The target was the DUF1893 domain-containing protein of Caldiarchaeum subterraneum.

Target sequence: MKNSEAGLELLLYDEKAELSKVATRLKEFFMIADDGTVLLKKVYPQGMGRLLVYMIGRVAAKIMGRVSESSFTLGELTLLTGLRGDQLEQLLAANPYIVYVGHGRYRLNTLYLSKILDELQKLYITEQE

Starting binder, a nanobody numbered sequentially along its chain: QVQLQESGGGLVQAGGSLRLSCAASGRTRRIHRMGWFRQAPGKEREFVATIAKSFGSTYYTDSVKGRFTISRDNAKNTVYLQMNSLKPDDTAVYYCAASNSLADPLTKEDEYDYWGQGTQVTVSS

The predicted pose of the binder on its target:
Amino acid sequence: MKNSEAGLELLLYDEKAELSKVATRLKEFFMIADDGTVLLKKVYPQGMGRLLVYMIGRVAAKIMGRVSESSFTLGELTLLTGLRGDQLEQLLAANPYIVYVGHGRYRLNTLYLSKILDELQKLYITEQE
Amino acid sequence: QVQLQESGGGLVQAGGSLRLSCAASGRTRRIHRMGWFRQAPGKEREFVATIAKSFGSTYYTDSVKGRFTISRDNAKNTVYLQMNSLKPDDTAVYYCAASNSLADPLTKEDEYDYWGQGTQVTVSS
């Protein structure tokens, strides 16, 4: 019996399932409020680490139905991170974990979620020696 | 105690290319960012490019964007600056710098904790 999609279903990415697998790890970094606000558990220095924590939280909030978009505008990101728009725009454009999805919006490429979490844990949870 | 050692400077004609290297040694575990500054004769030292250890974060000053590429080899604790389409205005002593800070993009001299001795780049017309 043939699949109706001829095996193309293998290309479907279950983002909810992937985030669910790492939920315990995500709990170390943030919580999601009822309105979809990402509440950080630590004071993160300005920079890409802090930005990526917010971007993971945004995808989680979207999956939970708390917000309508998995992405942020540049303006939203400047408010969340405290970075200047010109600096942030260059940082976003250069980063391999971030996807421009049009209309001035950026989102996390969650295919790299596990790798990003490993780096975040190394920098912000595991003691530096 | 961290030591930074630059190499790769030299004389090149306008339009040419050079690749600078900076190797870090000593207690490098707390280095989270490395970058390049430059100082032309009679001028203040200015930021060129910086790269973080994590997340692939890079940042460039406007005058070198599209011409210079900063990269790193984590296994060797080495950062590189590939300089293409060189102009006489790029003539300067280039300094490698490193920081313990986790912040980005870190474009100011006082944000860097360790410095190399510099390597001369001269671009002739």

All structures and binding effects were computed predictions, not measurements.

## Trial 1: Phe55

On a quick pass, leucine in place of the binder's Phe55 seemed to help predicted binding. In CDR2, phenylalanine had rested against the target's Met48, Gly49, Leu52, Tyr97, Glu119, Leu120 and Leu123. Leucine kept the methionine and leucine contacts, along with backbone hydrogen bonds to target Asn95 and Glu119. Its neighbours also engaged, Ser54 touching Glu119 and the Gly56 backbone bonding to Asn95. The smaller hydrophobic side chain may have let the loop settle closer. This design became the running best.

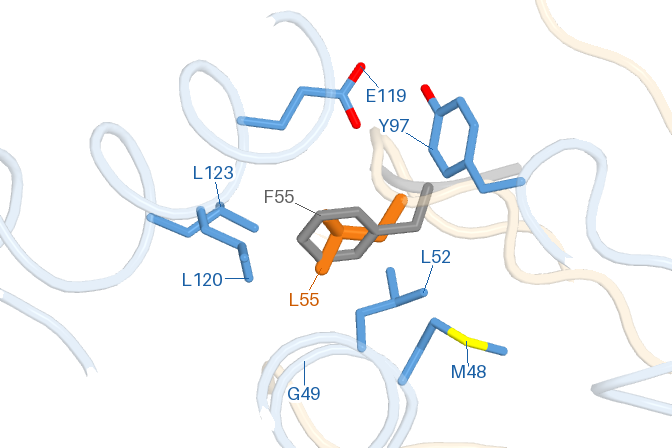
Leucine (orange) in place of Phe55 (gray), with target residues in blue, including Met48, Leu52, Leu120 and Leu123. Each close-up shows one of several predicted models, with close polar atoms joined by dashes; a bond that most other predictions lack is treated as absent in the text.

## Trial 2: His32 and Ala103

With tyrosine in place of His32 and glutamate in place of Ala103, predicted affinity appeared higher than that of the running best. In CDR1, histidine had only grazed target Leu123, whereas tyrosine lay against it and hydrogen-bonded to target Glu127 and Gln128. Binder Arg30 also gained a bond to the Glu127 backbone. Position 103, in CDR3, still just brushed target Pro45 and Gln46. The contacts pointed to tyrosine's ring and hydroxyl, but neither change was tested alone. Both were carried forward.

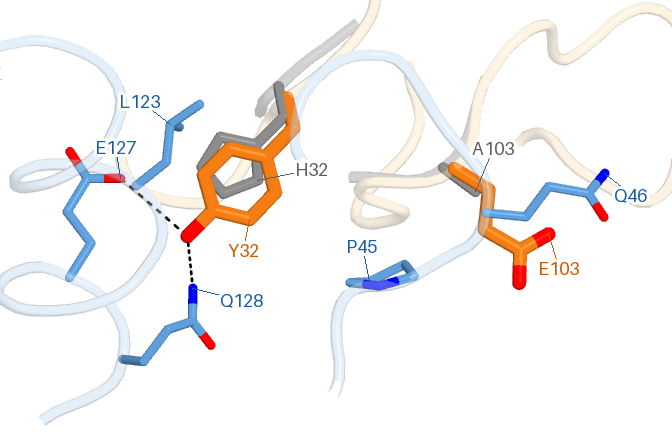
Tyrosine in place of His32 and glutamate in place of Ala103, with target Pro45, Gln46, Leu123, Glu127 and Gln128.

## Trial 3: Asn100

For arginine in place of Asn100, computed binding was essentially unchanged relative to the running best. Neither residue made lasting contact from this CDR3 position, so the added charge apparently found no partner. The change was not kept.

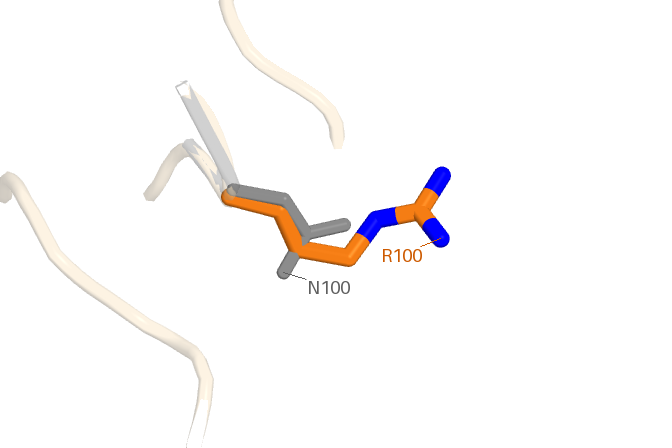
Arginine in place of Asn100, with no target residue near enough to be drawn.

## Trial 4: Ser101

The variant with asparagine in place of Ser101, set against the running best, was a roughly equivalent binder in the prediction. This CDR3 position engaged the target with neither side chain. Contacts shifted elsewhere, with binder Leu102 replacing Leu55 against target Leu123, but to no evident advantage. Serine stayed.

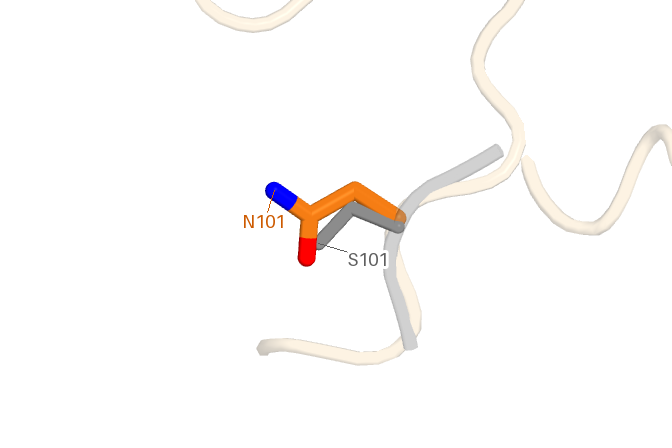
Asparagine in place of Ser101, with no target residue close enough to show.

## Trial 5: Ser54 and Ser101

The computed binding call for alanine in place of Ser54, together with asparagine in place of Ser101, was little change. Alanine met target Glu119 as serine had, suggesting that this CDR2 contact needed no hydroxyl, and position 101 remained unengaged. Binder Arg30 and Tyr32 lost their hydrogen bonds to target Glu127, while binder Glu103 gained contact with target Gln46. Neither change was retained.

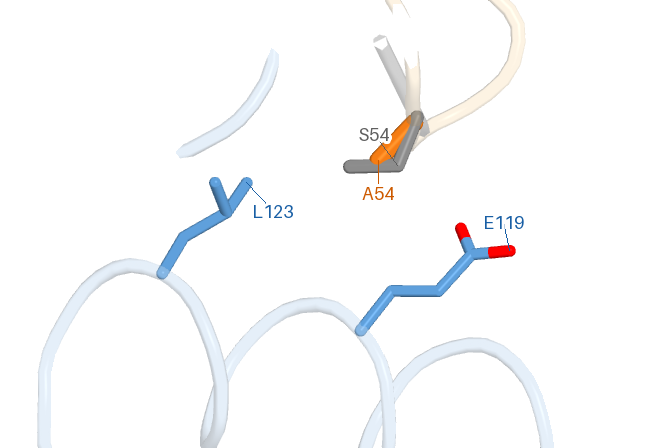
Alanine in place of Ser54, with target Glu119 and Leu123.

## Trial 6: Arg29 and Asp104

The mutant with glutamate in place of Arg29 and glutamine in place of Asp104 was expected to bind far less avidly than the running best. Arg29, in CDR1, had leaned on target Glu127 and bonded to its backbone. Glutamate did neither, perhaps because like charges repel, and binder Arg30 and Tyr32 also lost their bonds to Glu127. In CDR3, glutamine preserved aspartate's hydrogen bonds to the backbone of target Gln46 and Met48, but lay against Met48 instead of Gly47. Either change could have been responsible, and both were dropped.

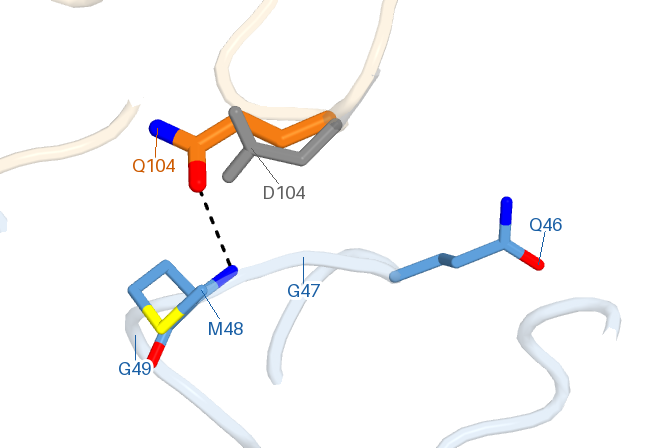
Glutamine in place of Asp104, with target Gln46, Gly47, Met48 and Gly49.

## Trial 7: Asp104

At first look, alanine in place of Asp104 seemed to hurt predicted binding severely. The variant could not be placed reliably on the target, so its contacts were unknown. Aspartate had bonded to the backbone of target Met48, where a loop gives way to a helix. A short carboxylate suits the exposed amide groups at the start of a helix, which could explain why alanine failed here and why the longer, neutral glutamine might also be a poor substitute. Aspartate stayed.

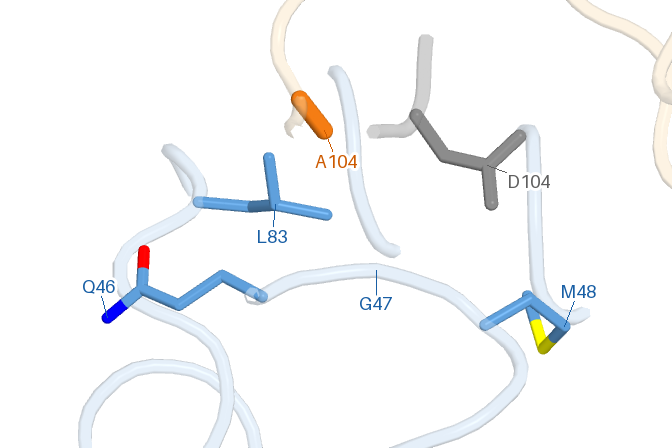
Alanine in place of Asp104, with target Gln46, Gly47, Met48 and Leu83.

## Trial 8: Thr58

With lysine in place of Thr58, modelled affinity appeared about the same as that of the running best. Both CDR2 residues merely skimmed target Gln90, Leu91 and Ala94, so the extra length and charge added no contact. The change was set aside.

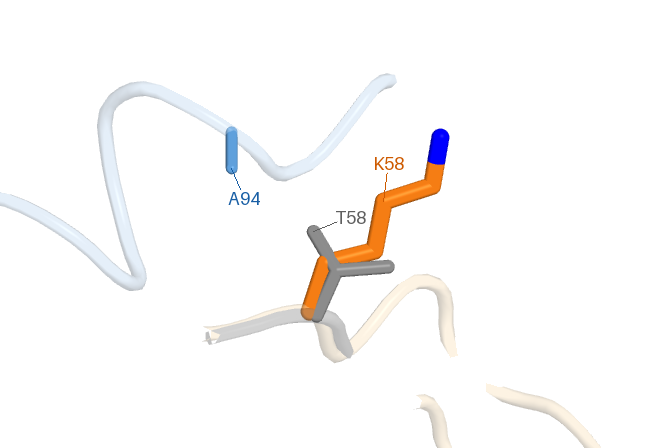
Lysine in place of Thr58, with target Ala94.

## Trial 9: Arg33 and Ala52

For threonine in place of Arg33 and leucine in place of Ala52, computed binding improved relative to the running best. Position 33, in CDR1, had no stable contact before or after. In CDR2, leucine just reached target Met48, which alanine had not. The adjacent binder residue Lys53 came to rest on target Leu123, while binder Tyr32 lost its bond to target Glu127. The pair may have adjusted the seating of the loops, although these modest shifts did not clearly explain the gain. Both changes entered the running best.

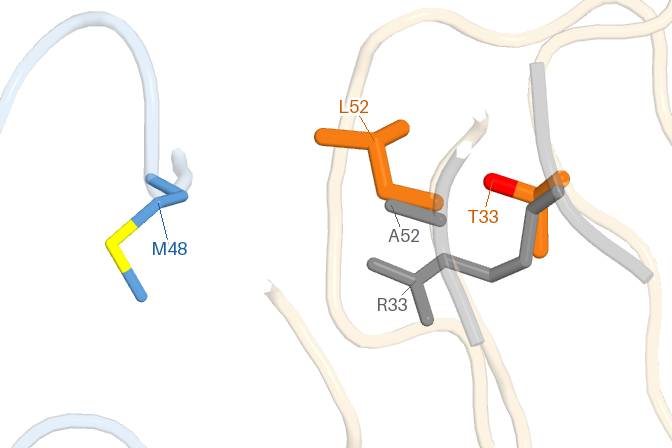
Leucine in place of Ala52 and threonine in place of Arg33, with target Met48.

## Trial 10: Tyr32 and Ser57

The variant with arginine in place of Tyr32 and alanine in place of Ser57, set against the running best, was predicted to be a much weaker binder. Arginine lacked tyrosine's bond to target Gln128 and scarcely reached Leu123. Alanine, in CDR2, kept serine's contact with target Met48. Binder Lys53 lost a salt bridge to target Glu127 and binder Leu102 left target Tyr124, although binder Arg29 formed a salt bridge with target Glu129. The missing ring, the missing serine hydroxyl or both may have mattered. Neither change was kept.

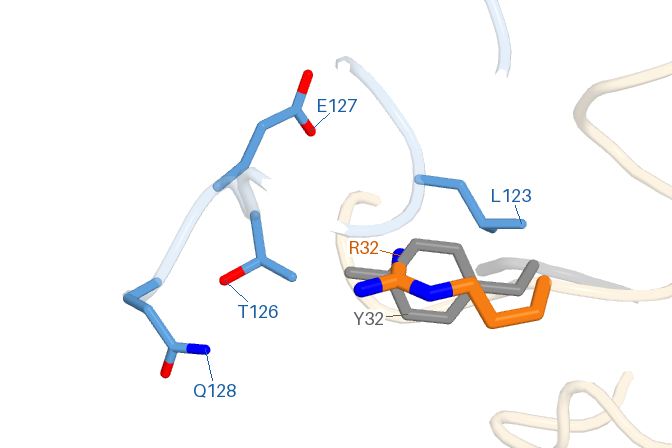
Arginine in place of Tyr32, with target Leu123, Thr126, Glu127 and Gln128.

## Trial 11: Ser57

The predicted binding call for tyrosine in place of Ser57 was a large loss. Serine had nestled against target Met48, whereas the variant yielded no trustworthy bound arrangement. The site probably suited a small polar residue and lacked room for a ring. Serine was retained.

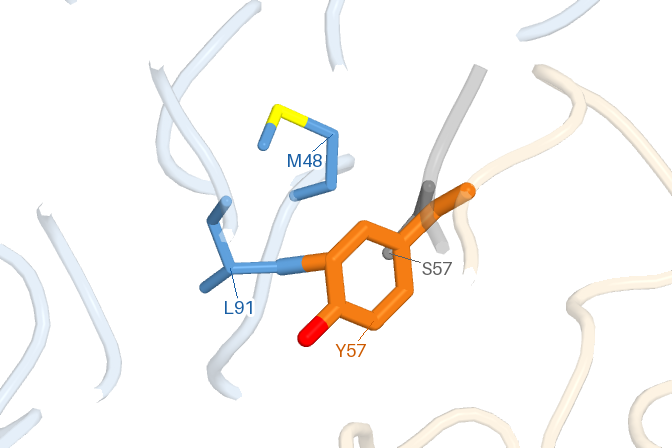
Tyrosine in place of Ser57, with target Met48 and Leu91.

## Trial 12: Thr58

The mutant with valine in place of Thr58 was expected to bind much as the running best did. Valine, of similar shape but without the hydroxyl, made the same glancing contacts with target Gln90, Leu91 and Ala94. As with lysine, the position seemed too peripheral to matter, and threonine stayed.

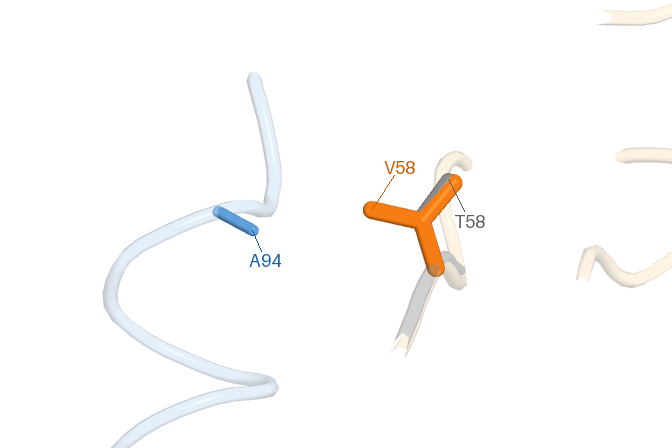
Valine in place of Thr58, with target Ala94.

## Trial 13: Arg30 and Ser57

On a quick pass, threonine in place of Arg30 with leucine in place of Ser57 seemed to hurt modelled binding greatly. Threonine gave up arginine's bond to the backbone of target Glu127. Leucine reached target Leu91 as well as Met48, but binder Tyr32 lost its bond to target Gln128, and binder Lys53 parted from target Leu123 and Glu127. Bulk at position 57 may have displaced the binder, though its effect could not be separated from the loss of arginine. Both changes were discarded.

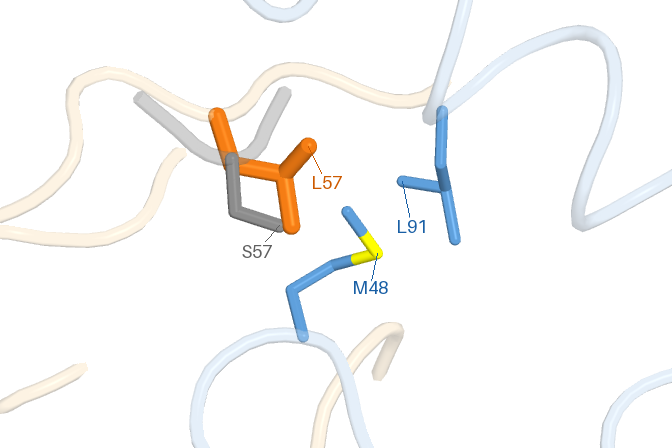
Leucine in place of Ser57, with target Met48 and Leu91.

## Trial 14: Leu55 and Glu103

With lysine in place of Leu55 and tyrosine in place of Glu103, predicted affinity appeared far lower than that of the running best. No dependable model of the complex emerged. Leu55 had sat among target Met48, Leu52, Leu120 and Leu123, while Glu103 had been marginal. Burying a charge in that hydrophobic patch was the likelier cause, but tyrosine could not be ruled out. Neither change was carried forward.

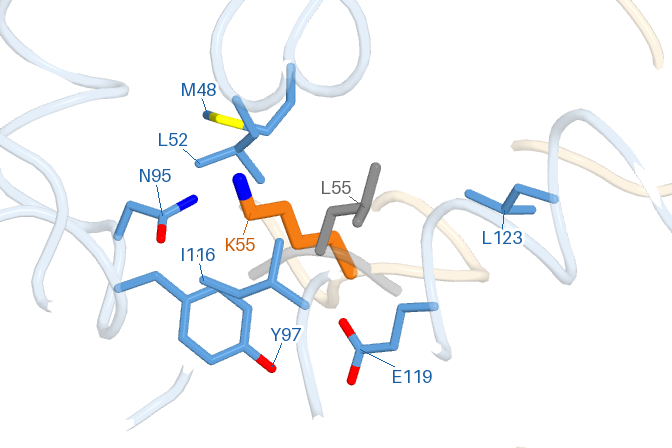
Lysine in place of Leu55, laid onto the earlier design's pose, with target residues including Met48, Leu52, Tyr97 and Leu123.

## Trial 15: Gly56

For aspartate in place of Gly56, computed binding weakened relative to the running best. This CDR2 residue kept its backbone bond to target Asn95 and added contact with Pro96 and a hydrogen bond to Tyr97. Meanwhile, binder Leu102 replaced Leu55 against target Leu123. The added contacts did not explain the loss, although partly burying a carboxylate may have cost more than they returned. Glycine stayed.

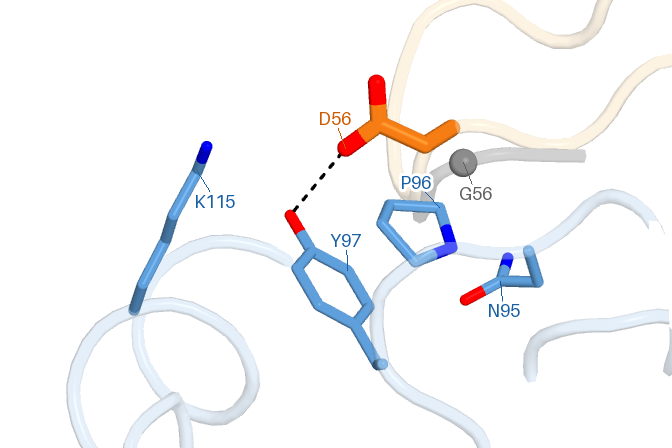
Aspartate in place of Gly56, with target Asn95, Pro96, Tyr97 and Lys115.

## Trial 16: Gly56 and Glu103

The variant with glutamine in place of Gly56 and asparagine in place of Glu103, set against the running best, was modelled as a roughly equivalent binder. Glutamine kept the backbone bond to target Asn95 and lay against Pro96 and Tyr97. Asparagine bonded to the backbone of target Gln46, which glutamate had only brushed. Position 56 may have tolerated a neutral side chain better than an acidic one, or the two changes may have offset each other. Neither was adopted.

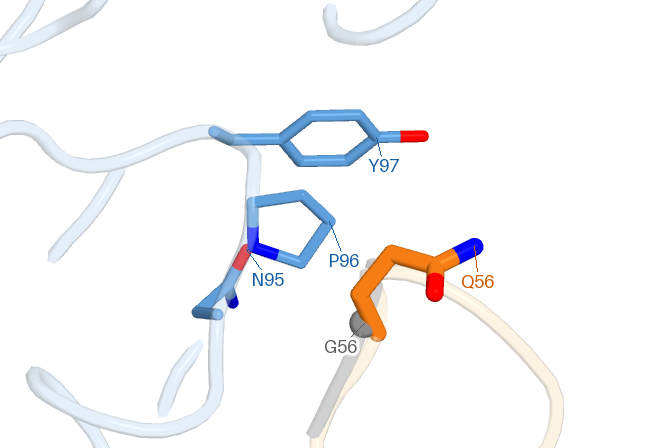
Glutamine in place of Gly56, with target Asn95, Pro96 and Tyr97.

## What the predictions favored

The best design overall came from trial 9 and carried Tyr32, Thr33, Leu52, Leu55 and Glu103. It was predicted to bind far better than the starting nanobody, with a confidently modelled interface.

Final sequence: QVQLQESGGGLVQAGGSLRLSCAASGRTRRIYTMGWFRQAPGKEREFVATILKSLGSTYYTDSVKGRFTISRDNAKNTVYLQMNSLKPDDTAVYYCAASNSLEDPLTKEDEYDYWGQGTQVTVSS

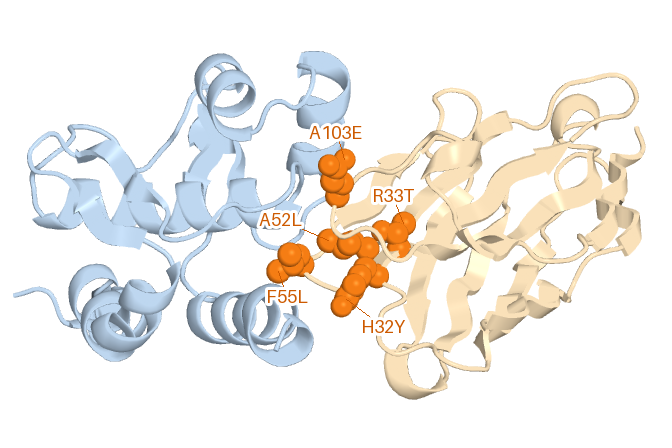
The whole final complex, with the target pale blue, the binder pale orange and the side chains that differ from the start as orange spheres.

The predictions favored a hydrophobic side chain at binder position 55, leucine more than phenylalanine, to fill the patch formed by target Met48, Leu52, Leu120 and Leu123. Nearby, they favored glycine over aspartate at 56 and the small, polar serine at 57. In CDR3, they favored aspartate at 104, against the target backbone from Gln46 to Met48.

Around this core, the preferred design held the target's C-terminal helix with the aromatic Tyr32 and the basic Arg29, Arg30 and Lys53, which gathered about target Glu127. Binder Tyr59 and Pro105 covered target Leu91, and binder Leu102 met target Pro45 and Tyr124, although those positions were never varied.

The predictions argued against removing the carboxylate at 104, adding bulk at 57 or placing an acid at 56. From paired changes alone, they also cautioned against a charge at 55 and against losing Tyr32, Arg29 or Arg30. The changes tried at the peripheral positions 58, 100 and 101 offered no predicted benefit.